# Refining a Nanobody Against an NTF2 Family Protein

The target is a nuclear transport factor 2 (NTF2) family protein from Chryseobacterium, possibly one domain of it.

Target sequence: MKNADTIMIKSVFADNAILQTITKSDVVKTEKLQNFLSSFSKLSKNDADEKIKFEAINIDGNLASVFTPYEFYYKGKFSHCGANSFQLVKQNNVWKIQYLIDTRRTNCNK

Starting nanobody, numbered sequentially along the chain: EVQLVESGGGLVQPGGSLRLSCAASGFTFSSYLMSWVRQAPGKGLEWVSYISFLPDMINYADSVKGRFTISRDNSKNTLYLQMNSLRAEDTASYYCARDSILHPEARVWGQGTLVTVSS

The two are predicted to dock like this:
Amino acid sequence: MKNADTIMIKSVFADNAILQTITKSDVVKTEKLQNFLSSFSKLSKNDADEKIKFEAINIDGNLASVFTPYEFYYKGKFSHCGANSFQLVKQNNVWKIQYLIDTRRTNCNK
Amino acid sequence: EVQLVESGGGLVQPGGSLRLSCAASGFTFSSYLMSWVRQAPGKGLEWVSYISFLPDMINYADSVKGRFTISRDNSKNTLYLQMNSLRAEDTASYYCARDSILHPEARVWGQGTLVTVSS
Repeated sequence: MKNADTIMIKSVFADNAILQTITKSDVVKTEKLQNFLSSFSKLSKNDADEKIKFEAINIDGNLASVFTPYEFYYKGKFSHCGANSFQLVKQNNVWKIQYLIDTRRTNCNK
Repeated sequence: EVQLVESGGGLVQPGGSLRLSCAASGFTFSSYLMSWVRQAPGKGLEWVSYISFLPDMINYADSVKGRFTISRDNSKNTLYLQMNSLRAEDTASYYCARDSILHPEARVWGQGTLVTVSS
């Protein structure tokens, strides 16, 4: 499982992809793709669930911009929500994530 | 509840073809990256292919590129894998998975379907 997940996830990202998160203090933190890939190779129980929506998809040639609000649940209980903002590029006829920035918060639903 | 049910496995001779199906329920199928993963007897898991929410965001492992074709029909909530030019090394249990790029721990697995390639 670890190697299969790593290979698949690595193939979704461009080699020089940038991953960022906007923290609660308005600080943008950058995560190295290598660190992200290492973290999921230590998979825990299958208790996590993610619900996503596609709010915007814009395509211009080899560029796509995708915005996805999300909610994350752990062991059936709400954990956090936010949105992902993806910039994708098509390289050698394959779409890859070039840039990803997301938000995370707990005050999401009413 | 979220369910993924694979079908279409069986015994086939080398050089033959099979088409696997994965029926999905309990979630908005069109919103998720879907993948095929296989496990040969006594081996670890090997990723085969994915198809994402963008219709032409597709990729394959080098071992199957040019022989396998992944597709999805969002109106039928079904993921497909067309396997051509099958080889003995393609013998495996094939699993459908609903994937999350940012939360791989949230992957949902199907039960698998066995493909045996033997003369």

The structures and the effect of each sequence change alike were computed, inferred from how a structure prediction model judged the interface, not measured.

## Candidate 1: L33M, R98A and P104F

Three substitutions were made together in the starting nanobody, the first parent sequence. In CDR1, L33 lay against the target's M8. In CDR3, R98 formed a salt bridge with the target's D49, and P104 sat against the target's F40.

The candidate was a poorer predicted binder, so the parent sequence was kept. The model gave no reliable placement for the three new side chains. R98A removes a positive charge that faced an acidic residue, which may have contributed, but the three effects cannot be separated.

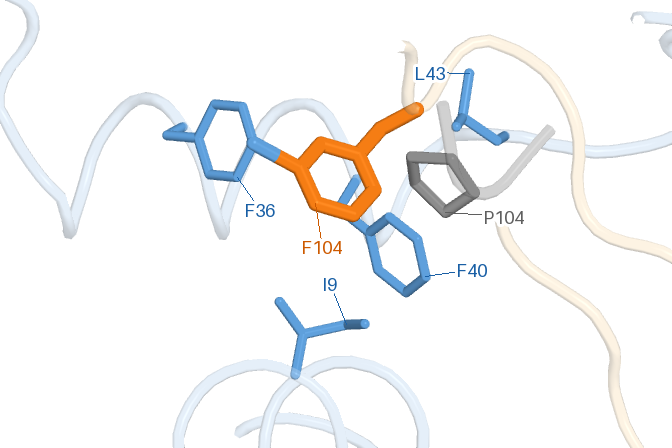
P104F, with the old side chain in gray, the new one in orange and the target's I9, F36, F40 and L43 in blue. Throughout, dashed lines are the polar contacts of just the one model drawn; only those that persist from model to model count as bonds in the text.

## Candidate 2: Y50M

Y50, in CDR2, rested against M8 and V12 of the target, two hydrophobic residues. This candidate exchanged its aromatic ring for methionine's flexible, unbranched chain.

Predicted affinity was essentially unchanged, and the parent sequence stayed in place. M50 kept both contacts. Nearby, the binder's N59 gained hydrogen bonds to the target's S11, while R107 lost a backbone hydrogen bond to N46. Methionine is also large and hydrophobic, which probably explains why it was tolerated.

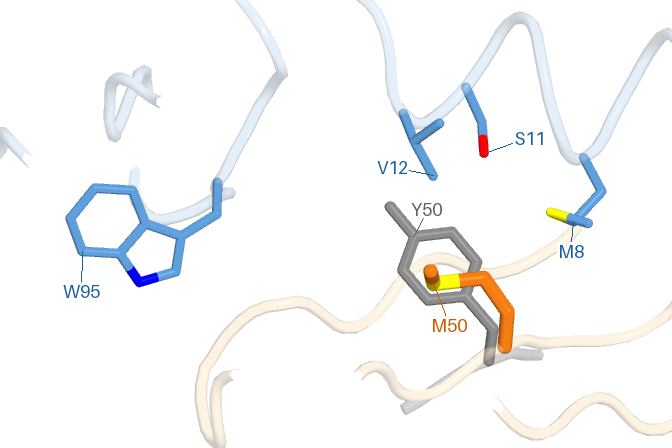
Y50M beside the target's M8, S11, V12 and W95.

## Candidate 3: F53Q

F53, in CDR2, sat against the target's F54 and V66. The substitution put a polar amide where there had been an aromatic ring.

Predicted binding was weaker, and F53 was retained. The new side chain could not be placed with confidence, so its contacts are unknown. A likely reason is that glutamine is a poor match for hydrophobic neighbors.

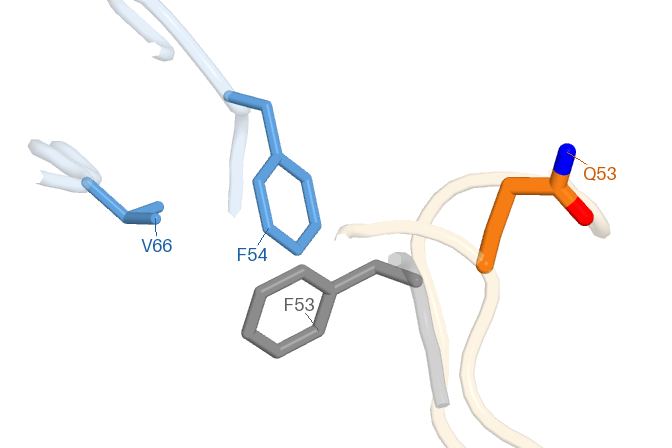
F53Q beside the target's F54 and V66.

## Candidate 4: L33T, P104V and R107K

This candidate returned to positions 33 and 104 with different residues and added a third change. L33 touched the target's M8, and P104 touched F40. R107, near the end of CDR3, formed a salt bridge with the target's D5 and a backbone hydrogen bond to N46.

The combination was predicted to be severely damaging, and the parent sequence was unchanged. Again, the new side chains had no dependable placement. L33T swaps a hydrophobic residue for a smaller, more polar one opposite M8, a plausible contributor, though the blame cannot be divided among the three.

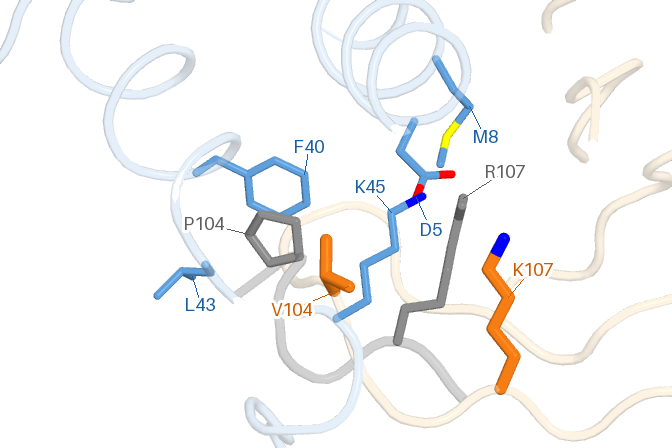
P104V and R107K, with the target's D5, M8, F40, L43 and K45.

## Candidate 5: D56Y, S100R and L102Y

D56, in CDR2, formed a salt bridge with the target's K90 and a hydrogen bond to W95. In CDR3, S100 hydrogen-bonded to the target's E50, and L102 lay against F36 and L100. All three were replaced with larger residues.

Predicted affinity was far lower, and none of the substitutions was kept. The model offered no trustworthy view of the new contacts. D56Y removes the negative charge that had paired with K90, which could account for part of the loss, but no single change can be held responsible.

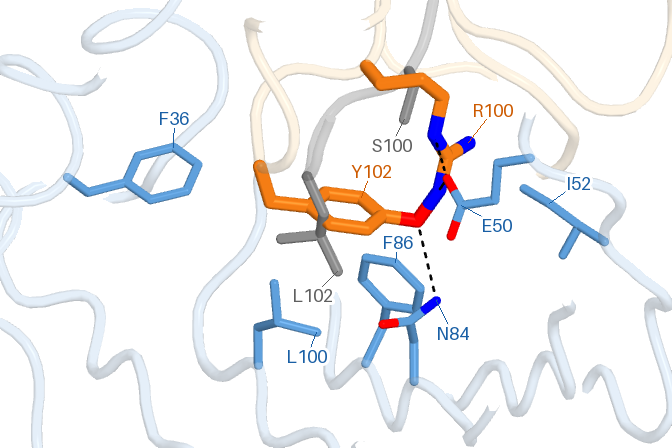
L102Y and S100R, with the target's F36, E50, I52, N84, F86 and L100.

## Candidate 6: M57Y

M57, in CDR2, lay against the target's L88 and W95. Tyrosine offered a bulkier, more rigid side chain.

This was a poorer predicted binder, and M57 stayed. Y57 still met W95 but no longer touched L88. Elsewhere, the binder's L33 lost M8, while P55 gained a backbone hydrogen bond to W95. Perhaps the rigid ring fitted less well here than the flexible methionine.

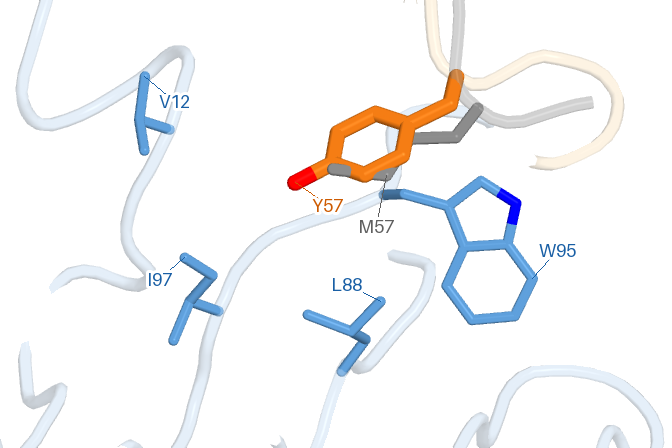
M57Y beside the target's V12, L88, W95 and I97.

## Candidate 7: S31F, D99H and H103Y

S31, in CDR1, touched the target's F54. In CDR3, D99 lay against M8, and H103 against E50 and F72. The three substitutions introduced two aromatic residues and replaced an acidic residue with histidine.

Predicted binding was stronger, and all three were carried forward in a new parent sequence. F31 reached the target's I52 and K53 as well as F54, and H99 kept M8. Y103 touched Y70 and H80 in addition to E50 and F72, with hydrogen bonds to Y70 and H80. The larger aromatic surface is a reasonable explanation, but the gain belongs to the set, not to any one member.

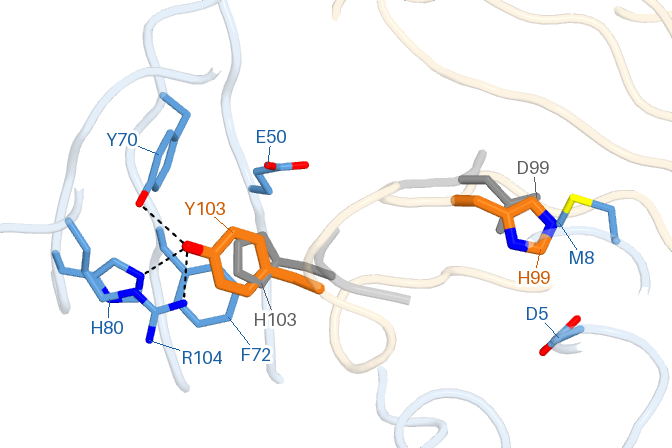
H103Y and D99H, with the target's D5, M8, E50, Y70, F72, H80 and R104.

## Candidate 8: Y50D

In the new parent sequence, Y50 touched the target's M8 and V12 and also hydrogen-bonded to the backbone of S11. Here it became a short, negatively charged aspartate.

The substitution was predicted to be highly damaging, and Y50 was kept. D50 held on to M8 but lost V12 and the hydrogen bond, and contacts made by the binder's F31, Y32 and F53 also thinned. A charged group beside hydrophobic target residues is the likely problem.

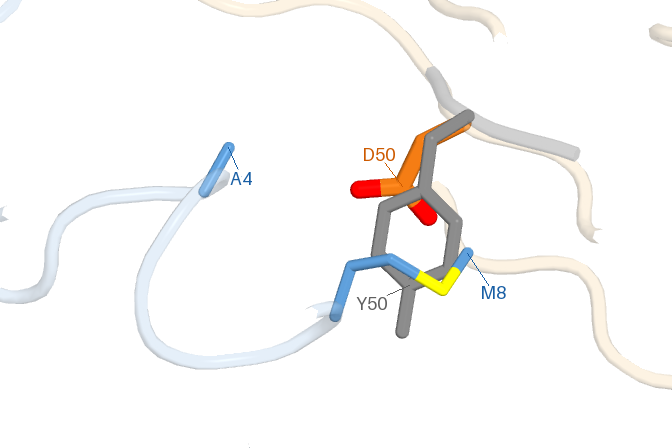
Y50D near the target's A4 and M8, with the old binder laid onto the new pose.

## Candidate 9: Y50I

The same tyrosine, with its contacts to the target's M8, V12 and S11, was next replaced by isoleucine, which is hydrophobic but shorter and branched.

Predicted affinity decreased, and the parent sequence remained. I50 still rested against M8 and V12, but the hydrogen bond to S11 was gone, and the binder's L33 lost M8. Since methionine had been tolerated at this position in the earlier parent, hydrophobicity alone may not be enough; length may matter too.

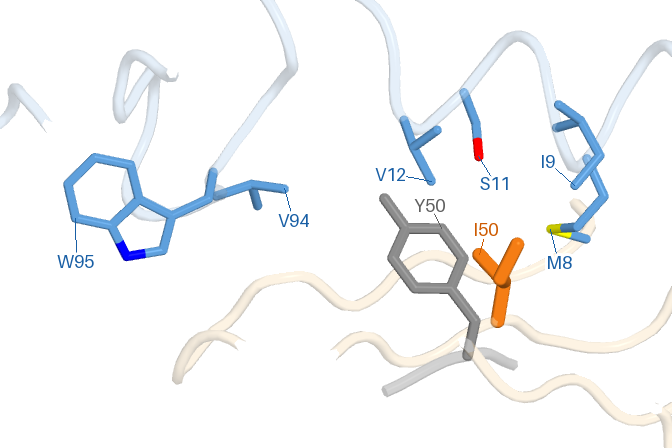
Y50I beside the target's M8, I9, S11, V12, V94 and W95.

## Candidate 10: A106L

A106, in CDR3, made small contacts with the target's A48 and D49. Leucine enlarged the side chain without making it polar.

Predicted binding was weaker, and A106 stayed. L106 actually touched more of the target, adding E50 and F72. However, the binder's Y103 lost its contacts with Y70 and H80 and its hydrogen bond to Y70. The added bulk may have disturbed its neighbor.

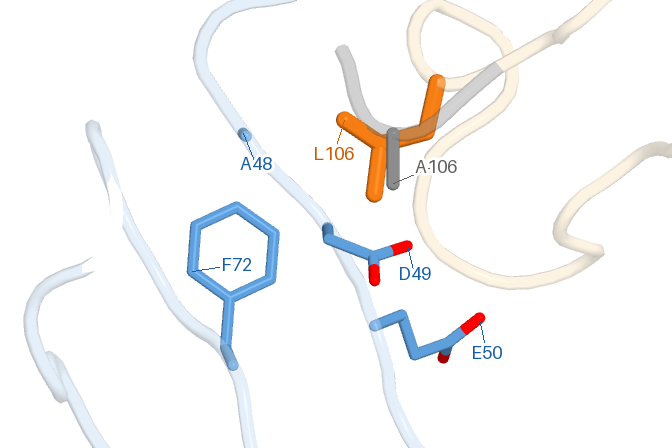
A106L beside the target's A48, D49, E50 and F72.

## Candidate 11: Y32E

Y32, in CDR1, lay against the target's I52, and its side chain hydrogen-bonded to the backbone of E50. Glutamate replaced the ring with a flexible, negatively charged chain.

The substitution was predicted to be tolerated, with no meaningful change, and was not carried forward. E32 still touched I52 but lost the hydrogen bond. The binder's F31 gave up I52 and K53, while F53 gained F86. The retained contact with I52 may have helped offset the losses.

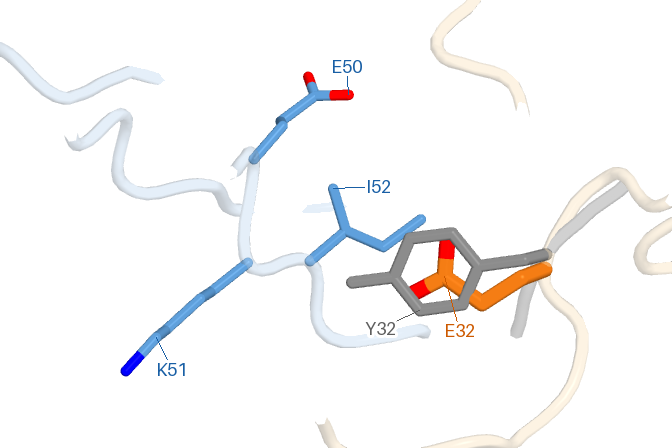
Y32E beside the target's E50, K51 and I52.

## Candidate 12: Y103F

Y103, in CDR3, touched the target's E50, Y70, F72 and H80, with hydrogen bonds to Y70 and H80. Phenylalanine keeps the ring but lacks the hydroxyl.

Predicted affinity held steady, and the parent sequence kept its tyrosine. F103 remained against E50, Y70 and F72, losing H80 and both hydrogen bonds. This suggests that the ring matters more than the hydroxyl.

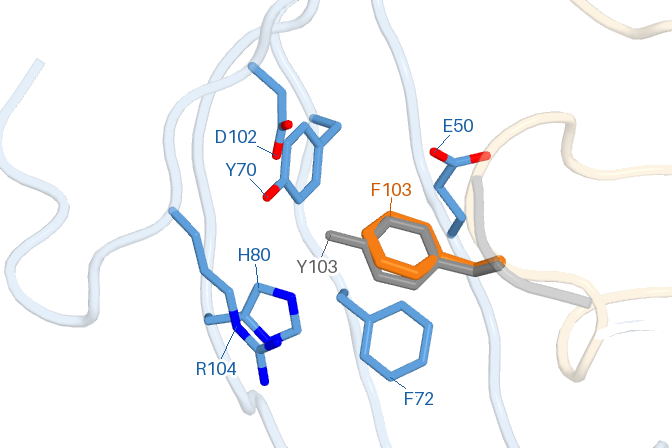
Y103F beside the target's E50, Y70, F72, H80, D102 and R104.

## Candidate 13: S52F

S52, in CDR2, had no lasting contact with the target. The substitution replaced this small polar residue with a large aromatic one.

It was predicted to be advantageous, and F52 entered a new parent sequence. F52 itself only grazed the target's V12. The binder's neighboring F53 gained F86 and L88, although L33 lost M8. The benefit may therefore be largely indirect, through better placement of F53.

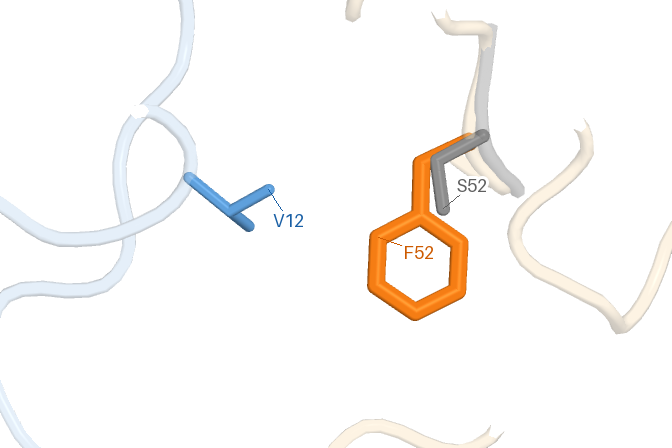
S52F near the target's V12.

## Candidate 14: F31W, D56N and S100Q

F31 lay against the target's I52, K53 and F54. D56 made only light contact with N93 and W95 in this model, and S100 hydrogen-bonded to E50. All three were changed at once.

The result was a much poorer predicted binder, and the parent sequence was retained. W31 kept all of F31's contacts, N56 still touched the target lightly, and Q100 gained interactions with D49 and E50. Losses lay elsewhere: the binder's Y32 lost a hydrogen bond to the backbone of I52, F53 lost F86, and I101 lost I97. These contacts do not clearly explain so large a drop, nor show which substitution caused it.

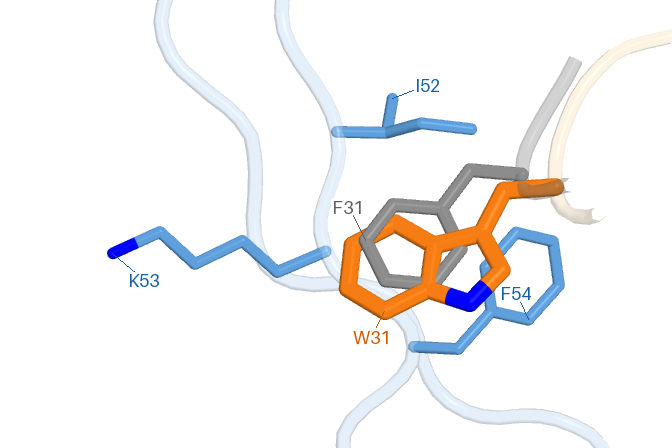
F31W beside the target's I52, K53 and F54.

## Candidate 15: F53D

By now F53 touched four hydrophobic target residues: F54, V66, F86 and L88. Aspartate is smaller and negatively charged.

Predicted binding was far weaker, and F53 was kept. D53 made no lasting contact with the target, and the binder's L54 also lost A64 and L88. A charged residue is probably ill-suited to such hydrophobic surroundings, in line with the weaker prediction for glutamine.

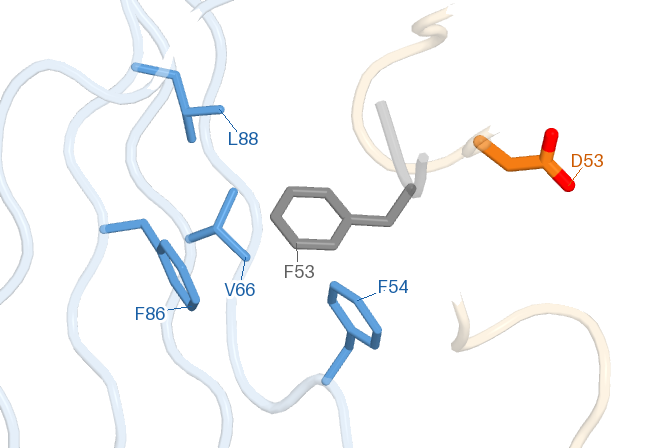
F53D beside the target's F54, V66, F86 and L88.

## Candidate 16: A106K

A106, still against the target's A48 and D49, was replaced by lysine, which is long and positively charged.

The substitution was predicted to be strongly damaging, and A106 stayed. K106 turned up against N46 instead, and the binder's Y32 lost its contacts with I52. Since leucine also fared worse here, size is the simplest shared explanation.

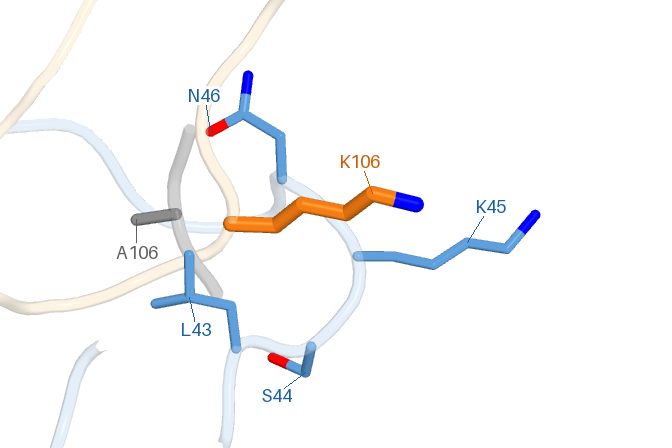
A106K near the target's L43, S44, K45 and N46, with the old binder laid onto the new pose.

## Candidate 17: F29V

F29, in CDR1, had no lasting contact with the target. Valine is smaller but still hydrophobic.

Predicted affinity was higher, and V29 was carried forward in a new parent sequence. V29 made no lasting contact either, so the contacts do not explain the gain. An effect within the nanobody itself is possible but unproven.

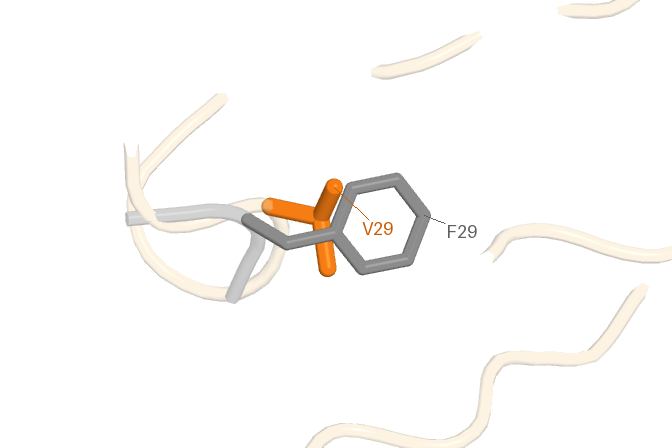
F29V, with no target residue close enough to be drawn.

## Candidate 18: L102M

L102, in CDR3, lay against the target's F36, L100 and D102. Methionine is similarly hydrophobic but more flexible.

The prediction barely moved, and L102 was kept. M102 held L100 but lost F36 and D102, while the binder's E105 lost a backbone hydrogen bond with A48. The similar hydrophobic character of the two residues probably accounts for the tolerance.

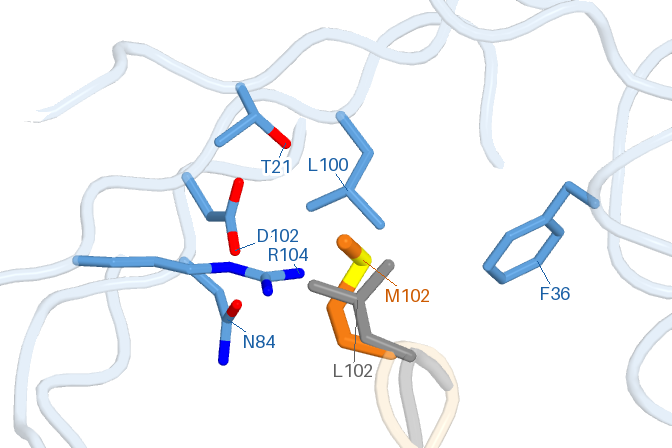
L102M beside the target's T21, F36, N84, L100, D102 and R104.

## The best predicted design

The parent sequence after F29V was the best overall, and a far better predicted binder than the starting nanobody. It carries F29V, S31F, S52F, D99H and H103Y.

Final nanobody: EVQLVESGGGLVQPGGSLRLSCAASGFTVSFYLMSWVRQAPGKGLEWVSYIFFLPDMINYADSVKGRFTISRDNSKNTLYLQMNSLRAEDTASYYCARHSILYPEARVWGQGTLVTVSS

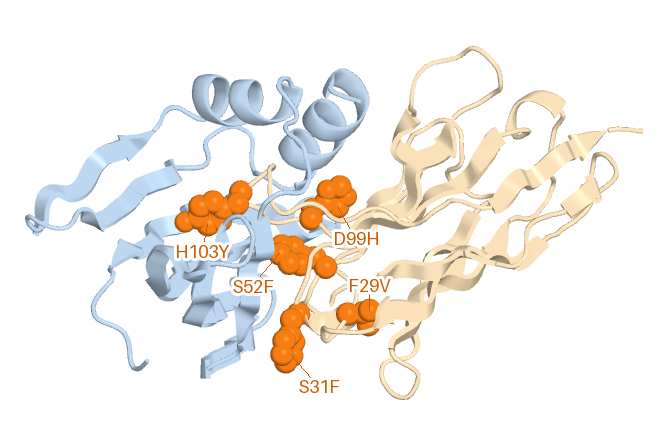
The whole final complex, with the target in pale blue, the binder in pale orange and the side chains that differ from the start as orange spheres.

## What this target wants from a binder

The predictions favor a hydrophobic CDR2 backed by a closely fitted CDR3. Binder position 53 gives the clearest lesson: keep phenylalanine against the target's F54, V66, F86 and L88, and avoid polar or charged replacements. Position 50 favors a long, largely hydrophobic side chain near M8 and V12; tyrosine and methionine suit it better than isoleucine, and aspartate is worst. At 57, methionine is preferred to tyrosine. Phenylalanine at 52 helps despite scarcely touching the target.

In CDR3, position 106 should stay small. Position 103 suits an aromatic ring, with or without a hydroxyl, while 102 accepts leucine or methionine. In CDR1, position 32 tolerates tyrosine or glutamate, and valine at 29 is favored for reasons the contacts do not reveal.

Other advice is less certain. Phenylalanine at 31 and histidine at 99 were tested only as part of a favorable set. R98, D56 and R107 can pair with the target's D49, K90 and D5, so preserving their charges is sensible, but they were altered only in combinations. The same doubt covers L33, S100 and P104: the predictions favor leaving them alone until single substitutions separate their effects.